# Side-chain changes in a minibinder against a Fiersviridae coat protein

A tryptophan near the start of the chain, flanked by an arginine and two phenylalanines, marks this site on a coat protein from the Fiersviridae, a family of RNA bacteriophages. The starting design was a 65-residue minibinder with two helices joined by a loop. All structures and effects on binding described here were calculated, and none was measured.

Target sequence: MSQQADITLNTVVYSSGGTSNGVTVWWNRAAGFAAGFSKLWQTFTQPKTGTQLKLVYQIELPTVATVDTNQFAAGDLMRTSTVQVSAFLAEGSTAAERTDLYLRLKDLVATVAFQAAFKDLNPVYG

Starting design: MSEEEEEELYKQMQKQVMAAIDEVAEAWKASDSDDTDEFDQQVRAAAHQVEDEYNEEYKRRKRQQ

The predicted pose of the binder on its target:
């Protein structure tokens, strides 16, 4: 059983806020405005009747206005971007099988193609 | 609003979020549902509602300074 600890993502520290019923939330408060707090979610759900375990990580990244402008007052939420990783892991899968899948996910995120699509909004095409 | 007041309000918000998550989880456990996508959505919605209330209270106290 792993204990909840702080997690650092891209130099940003997310502090644990607790775990309940397979749901864990971390918050980052660096924005200075409450609407701008970023969240990291982990949910781990064991189905009542199904054969797959579900693991979800989600990062919610809001952007708030830091100064008054014609469109926004300081502290107003301007937009939120979200990244979700969902894994459906077969009951009965081995640690070796899940490790292989993890390594493929790791490599995918590191590819030039994924980065271009994600960072530059320039997806591949046929 | 003082640094101590901000920290207390934040800690209250965290406790309320976790309590709201518990309430959703207990209802889901008691139901016949096995829809894990719906569970995830309900959990996040409950947390966001608590956070929205916190954000409005935070703004109100900031304006009173």
């Amino acid at each position: 059983m792993s204990q909840q600890a702080d997690i650092t993502l891209n130099t940003v520290v997310y502090s644990s806020g607790g775990t309940s019923n397979g749901v864990t939330v971390w918050w980052n408060r660096a924005a200075g405005f409450a609407a701008g707090f970023s969240k990291l979610w982990q949910t781990f759900t064991q189905p009542k009747t199904g054969t797959q375990l579900k693991l979800v990580y989600q990062i919610e990244l809001p952007t708030v206005a830091t100064v008054d402008t014609n469109q926004f007052a300081a502290g107003d939420l301007m937009r939120t971007s979200t990244v979700q990783v969902s894994a459906f892991l077969a009951e009965g899968s081995t640690a070796a099988e899940r490790t292989d899948l993890y390594l493929r996910l790791k490599d995918l995120v590191a590819t030039v193609a994924f980065q271009a699509a994600f960072k530059d909004l320039n997806p591949v095409y046929g | 609003m003082s640094e101590e007041e901000e920290e207390e309000l934040y800690k209250q918000m965290q406790k309320q979020v976790m309590a709201a998550i518990d309430e959703v989880a207990e209802a889901w456990k008691a139901s016949d549902s096995d829809d894990t996508d719906e569970f995830d959505q309900q959990v996040r919605a409950a947390a966001h509602q608590v956070e929205d209330e916190y954000n409005e209270e935070y703004k109100r106290r900031k304006r009173q300074q």

The binder's helices lay across target strands bearing Val23, Trp27 and Trp41. Its loop met the target's Lys48, while its helix ends approached the target loop containing Arg29, Phe33 and Phe37. Each step was made on, and compared with, the best design so far.

## Step 1: M18L

M18L, in the first helix, left predicted binding about the same. Methionine had rested against the target's Gly18, Thr19 and Ser20. The shorter leucine reached only the first two, while binder Ile21 took over the Ser20 contact, which may have compensated. The change was not kept.

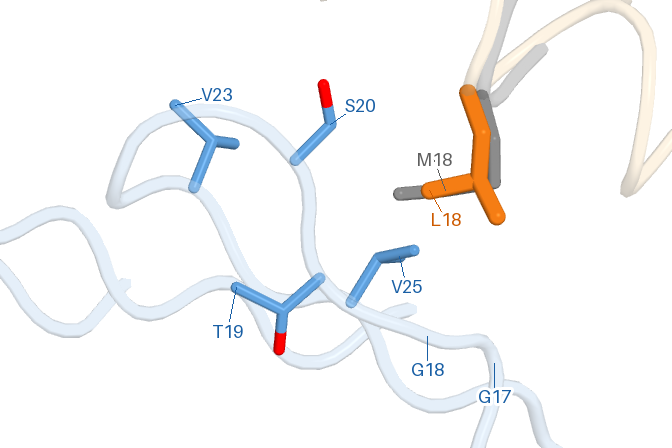
M18L near target Gly18, Thr19 and Ser20, with the old side chain gray, the new one orange and target residues blue. The close-ups each come from a single predicted structure, whose polar contacts are dashed; the text counts only contacts that most of the models share.

## Step 2: Y10S, V17L, E51D and K59M

With Y10S, V17L, E51D and K59M together, predicted binding was weaker. Binder Ser10 hydrogen-bonded to target Arg29 but lacked the ring that had covered Arg29 and Phe37. Leucine at 17 still touched target Trp27. The shorter aspartate at 51 kept the salt bridge to target Lys39 but lost the hydrogen bond to Trp27, and methionine at 59 exchanged a salt bridge with target Asp76 for contact with Phe33. No single loss could be blamed, and the set was dropped.

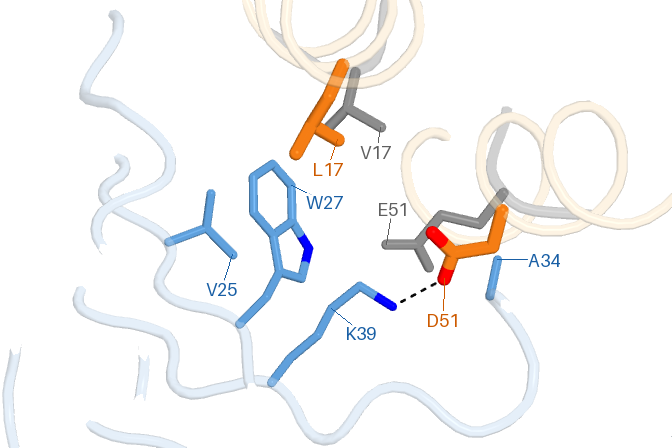
E51D and V17L with target Val25, Trp27, Ala34 and Lys39.

## Step 3: N55Y

N55Y, in the second helix, was predicted to be tolerated, without gain. Like asparagine, tyrosine lay against the target's Ala34 and Ala35, but its backbone partner for hydrogen bonding was Gly75 instead of Ala35. The exchange appeared even, and asparagine stayed.

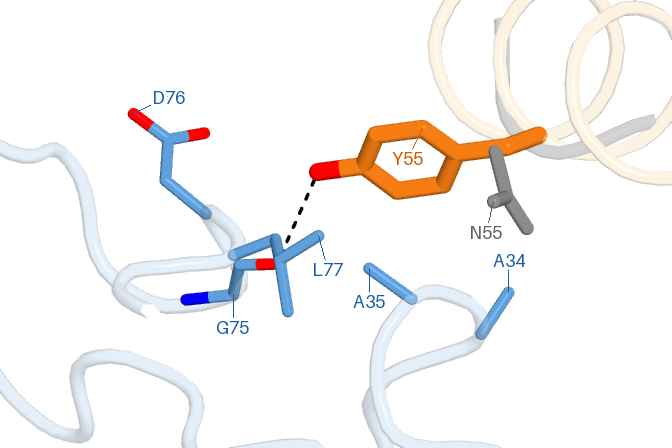
N55Y beside target Ala34, Ala35 and Gly75.

## Step 4: D22W, R44A, A47K and E51V

The combination of D22W, R44A, A47K and E51V ranked far worse. Aspartate at 22 had hydrogen-bonded to target Ser20 and Asn21, which tryptophan did only through its backbone. Alanine at 44 gave up arginine's contacts with target Trp41 and Gln58. Valine at 51 could neither pair with target Lys39 nor hydrogen-bond to Trp27. A new salt bridge from binder Lys47 to target Glu60 apparently did not offset these losses, and the set was discarded.

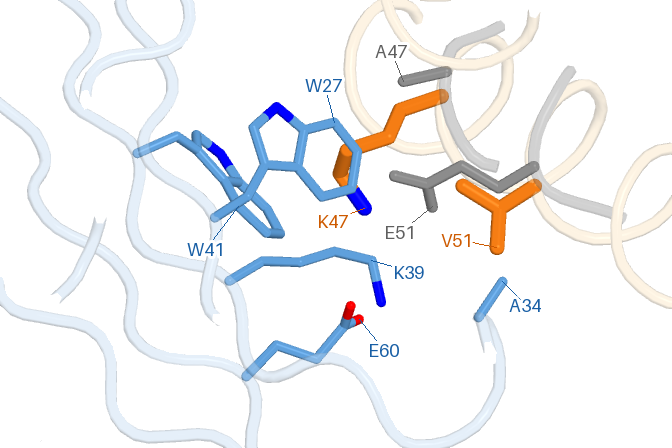
E51V and A47K with target Trp27, Lys39, Trp41 and Glu60.

## Step 5: Y10F, M18Q, I21A and N55Y

Y10F, M18Q, I21A and N55Y together made little difference to predicted binding. Binder Phe10 added contact with target Trp27, Gln18 hydrogen-bonded to the target's Ser20 backbone, and Tyr55 again reached target Gly75. Alanine at 21, however, only grazed target Val23, whereas isoleucine had met both Val23 and Trp41. Gains and losses may have cancelled, and nothing was carried forward.

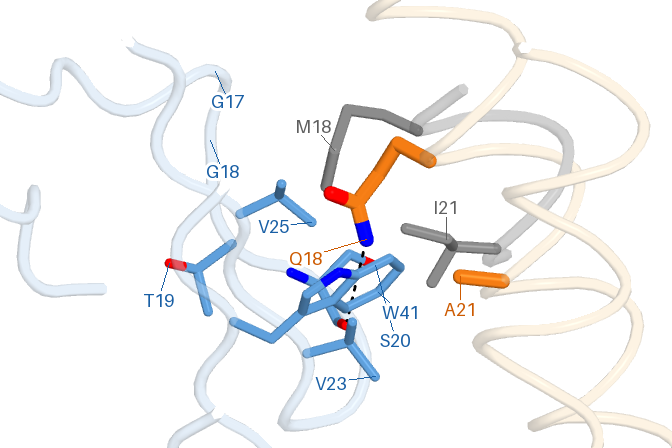
M18Q and I21A near target Ser20, Val23 and Trp41.

## Step 6: I21T

The design with I21T ranked about level with the best design so far. The smaller, more polar threonine still touched target Trp41 but left Val23, suggesting that isoleucine's full bulk was dispensable. Isoleucine was retained.

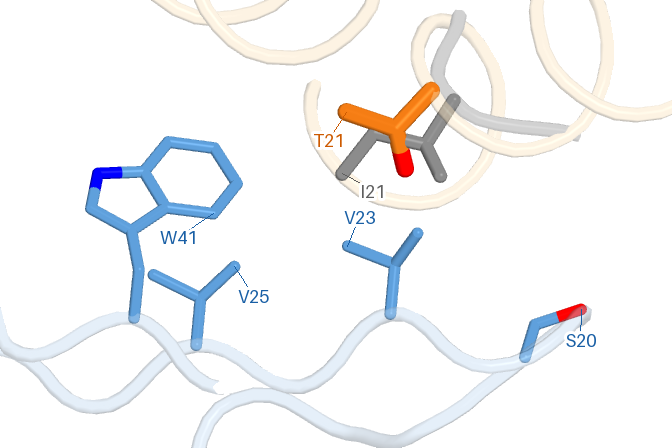
I21T with target Val23, Val25 and Trp41.

## Step 7: M18K

M18K had no clear effect on the modelled interaction and was not adopted. Of methionine's target partners, lysine kept only Ser20. Its charge was probably accommodated because this edge of the site was open to solvent.

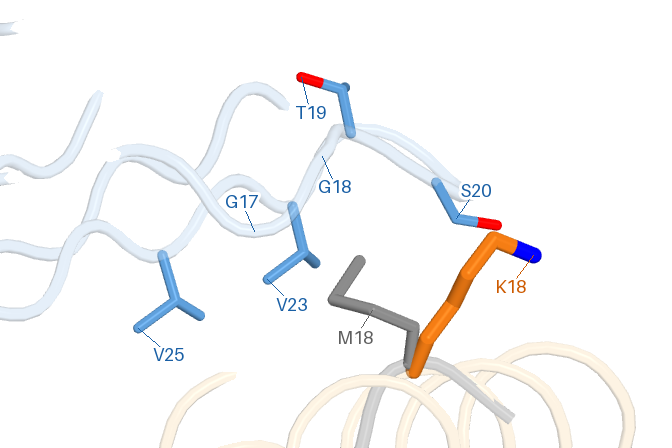
M18K alongside target Gly18, Thr19 and Ser20.

## Step 8: A47M

Predicted binding held steady with A47M, in the second helix. Methionine touched target Trp41, as alanine had. Binder Arg44 left target Gln58 and paired with Glu60, while binder Val43 lost Trp41. The extra bulk seemed merely to redistribute contacts, so alanine remained.

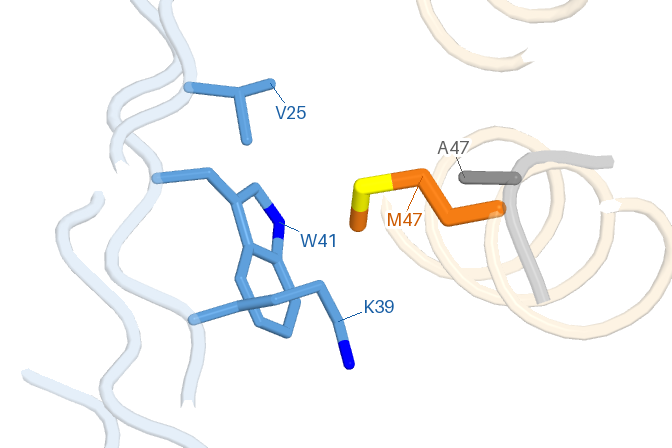
A47M next to target Val25, Lys39 and Trp41.

## Step 9: Y10F

Y10F alone was predicted to boost binding, and it was carried forward. The first-helix ring stayed against target Arg29 and Phe37 and now also touched Trp27, although binder Glu51 lost its hydrogen bond to that tryptophan. Tyrosine's hydroxyl had shown no hydrogen bond to the target, so a purely nonpolar ring plausibly suited this aromatic patch better.

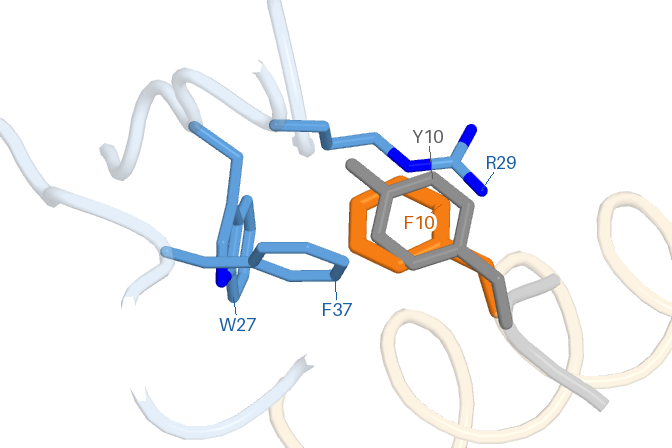
Y10F among target Trp27, Arg29 and Phe37.

## Step 10: S33E

S33E, in the binder's loop, was predicted to be neutral and was not kept. Both residues hydrogen-bonded to target Lys48 through their backbone, and the added negative charge formed no salt bridge with it.

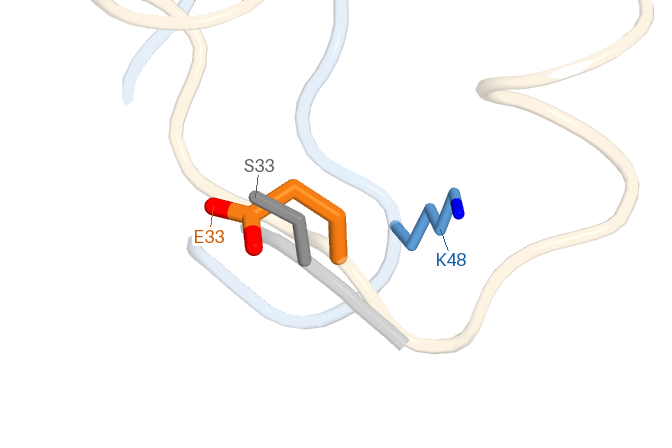
S33E beside target Lys48.

## Step 11: K11Q, Q14V, D40E and N55E

The modelled interaction got stronger with K11Q, Q14V, D40E and N55E, and all four were kept. Binder position 11 had no lasting target contact before or after. Valine at 14 offered target Trp27 a nonpolar neighbour and also reached Gly17. Glutamate at 40 preserved the salt bridge to target Lys54 but lost the hydrogen bond to Thr43. Glutamate at 55 touched target Phe33 and hydrogen-bonded to the backbone of Ala34 as well as Ala35. Binder Glu51 also regained its bond to Trp27. The benefit could not be assigned to any one change.

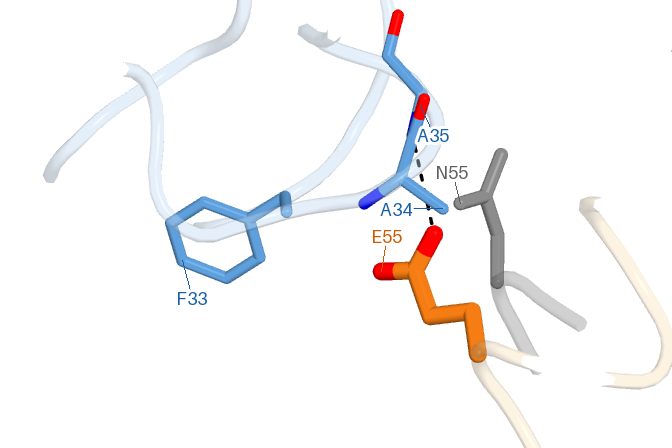
N55E against target Phe33, Ala34 and Ala35.

## Step 12: M18L

On this new background, M18L was again predicted to be tolerated. Leucine kept the target's Gly18 and Thr19 but not Gly17 or Ser20, and binder Ile21 once more picked up Ser20. With no net advantage, methionine stayed.

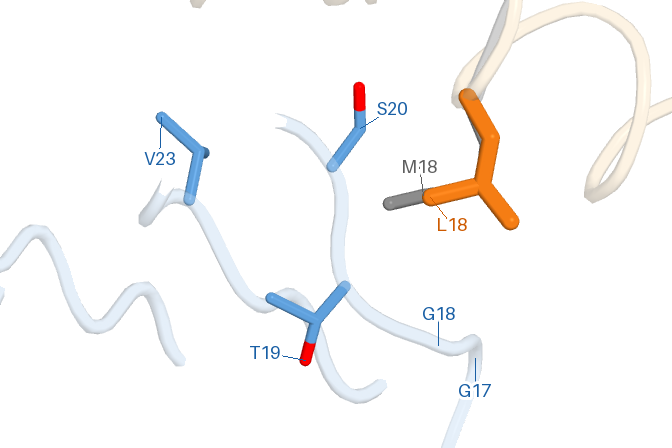
M18L with target Gly17, Gly18, Thr19 and Ser20.

## Step 13: Y54F

Predicted binding was stronger with Y54F, which joined the best design so far. Tyrosine on the second helix had lain against target Ala34 and Phe37, whereas phenylalanine met Phe33. Binder Glu6, Leu9 and Tyr58 also came into contact with Phe33. Removing the hydroxyl may have let both helices enclose that target ring in a largely nonpolar pocket.

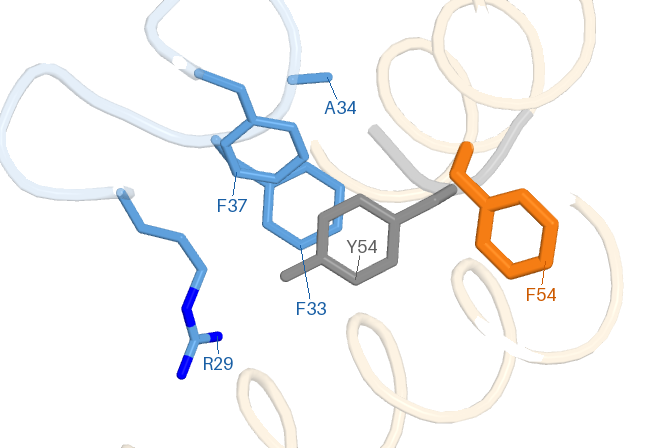
Y54F near target Phe33, Ala34 and Phe37.

## Step 14: L9I

L9I, in the first helix, ranked about the same and was set aside. Isoleucine touched target Phe33 just as leucine had, although binder Glu6 lost that contact. Either aliphatic shape seemed adequate beside the ring.

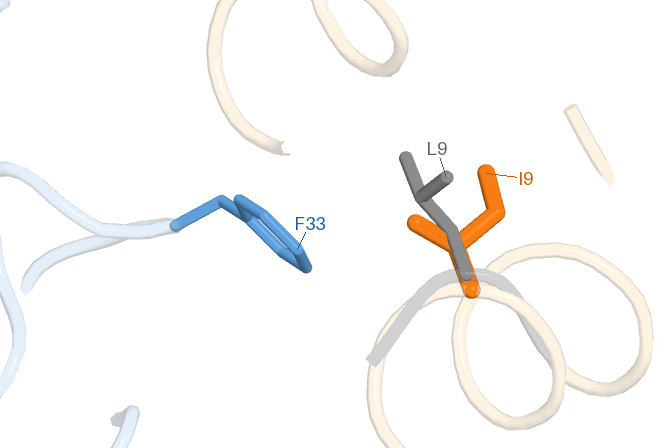
L9I beside target Phe33.

## Step 15: V17L, M18T, H48K and F54Y

Together, V17L, M18T, H48K and F54Y were predicted to diminish binding and were rejected. Binder Leu17 still met target Trp27, but Thr18 only brushed target Ser20, and lysine at 48 lost histidine's hydrogen bond to target Glu60. Tyrosine at 54 returned to target Ala34 and Phe37, while binder Glu6 and Leu9 lost Phe33. Given step 13, this reversal probably contributed, though the other changes may have too.

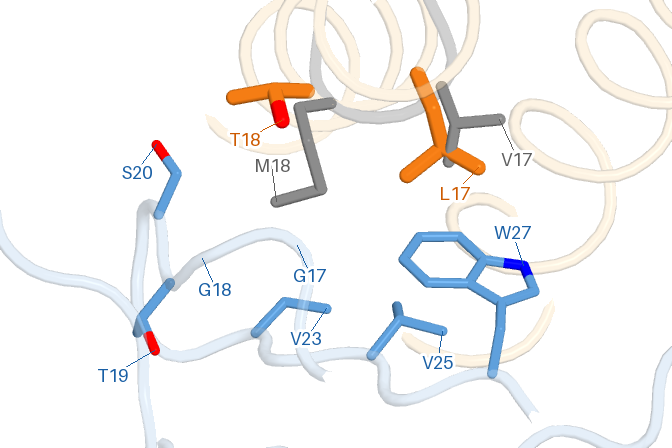
M18T and V17L near target Gly18, Thr19, Ser20 and Trp27.

## Step 16: F10Y

F10Y was predicted to be damaging, so phenylalanine stayed. Tyrosine touched the same target residues, Trp27, Arg29 and Phe37, so reaching Trp27 could not by itself explain the preference. Instead, binder Glu6, Leu9 and Tyr58 lost target Phe33, and binder Phe54 gained Ala34 and Phe37. The hydroxyl appeared to disturb the surrounding aromatic cluster.

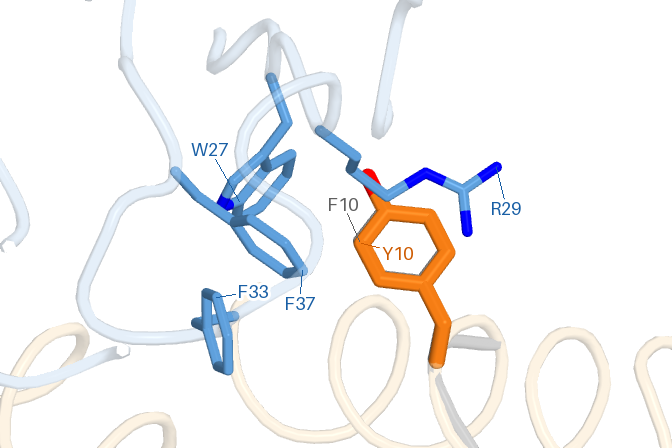
F10Y with target Trp27, Arg29, Phe33 and Phe37.

## Step 17: S33R

S33R left the modelled interaction essentially unchanged and was not adopted. The backbone hydrogen bond to target Lys48 persisted. As with glutamate earlier, side-chain charge seemed to matter little at this loop position.

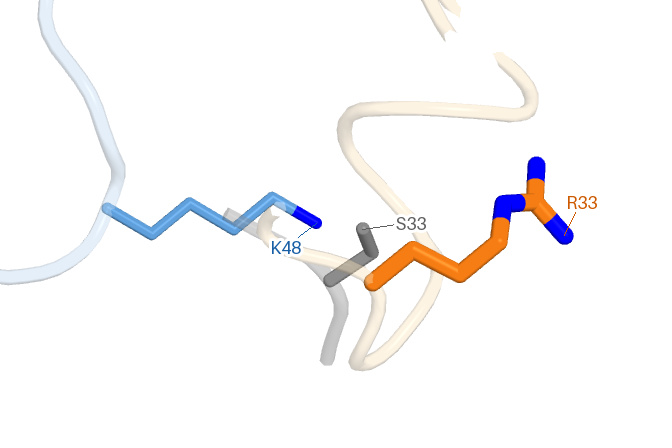
S33R next to target Lys48.

## Step 18: D22Q, A25L, V43I and Y58I

Predicted binding was much weaker with D22Q, A25L, V43I and Y58I, and none was kept. Glutamine at 22 bonded to target Ser20 but no longer to Asn21. Leucine at 25 still touched Asn21, but binder Lys29 lost its hydrogen bond there. Isoleucine at 43 kept target Trp41 and lost Val23. Isoleucine at 58 lost tyrosine's contact with target Phe33, as did binder Glu6 and Leu9. Both the polar network and the aromatic pocket were disrupted, and their shares could not be separated.

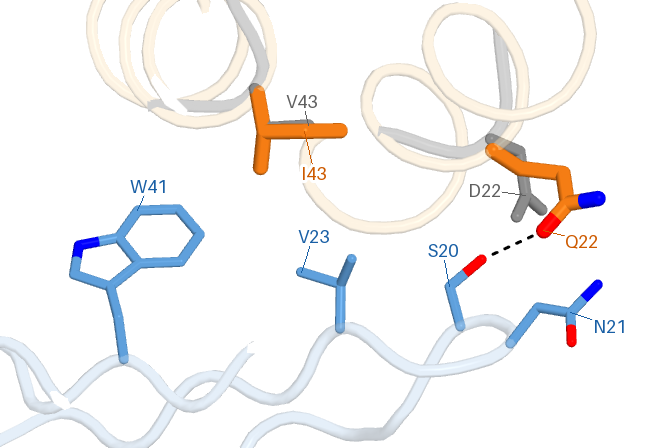
D22Q and V43I with target Ser20, Asn21, Val23 and Trp41.

## The final design

The best design overall came from step 13 and carried Y10F, K11Q, Q14V, D40E, Y54F and N55E. It ranked far better than the start, and its interface was predicted with confidence.

Final design: MSEEEEEELFQQMVKQVMAAIDEVAEAWKASDSDDTDEFEQQVRAAAHQVEDEFEEEYKRRKRQQ

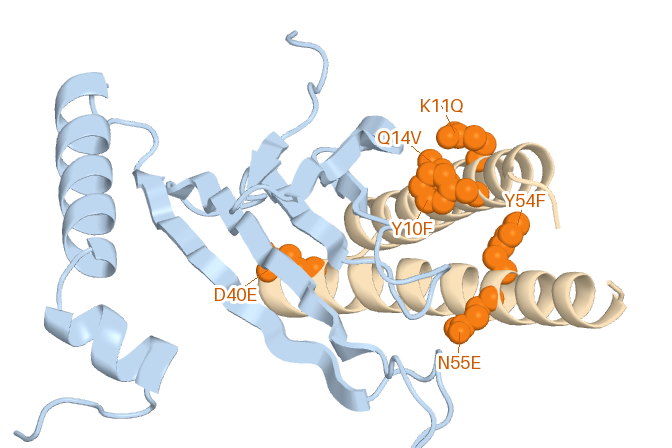
The final complex, with the target pale blue, the binder pale orange and side chains that differ from the start as orange spheres.

## What the target wants from a binder

The predictions favored a nonpolar surface against the target's Trp27, Phe33 and Phe37. The clearest evidence was for phenylalanine over tyrosine at binder positions 10 and 54. Binder Leu9 and Tyr58 completed the pocket around Phe33, while Met13, Val14 and Val17 covered Trp27. Binder Ile21, Val43, Arg44 and Ala47 surrounded target Trp41.

The favored design also kept complementary polar partners: binder Asp22 with target Ser20 and Asn21, His48 with Glu60, Glu51 with Lys39 and Trp27, and acidic residues at 37 and 40 with Lys54. These were not tested singly, but both large predicted losses included replacement of Asp22.

Binder positions 18 and 33 accepted varied side chains without predicted gain, as did 9, 21, 47 and 55 for the single changes tried. The predictions argued against hydroxyls on the rings at 10 and 54, and against combined changes that stripped polar partners or opened the pocket around target Phe33.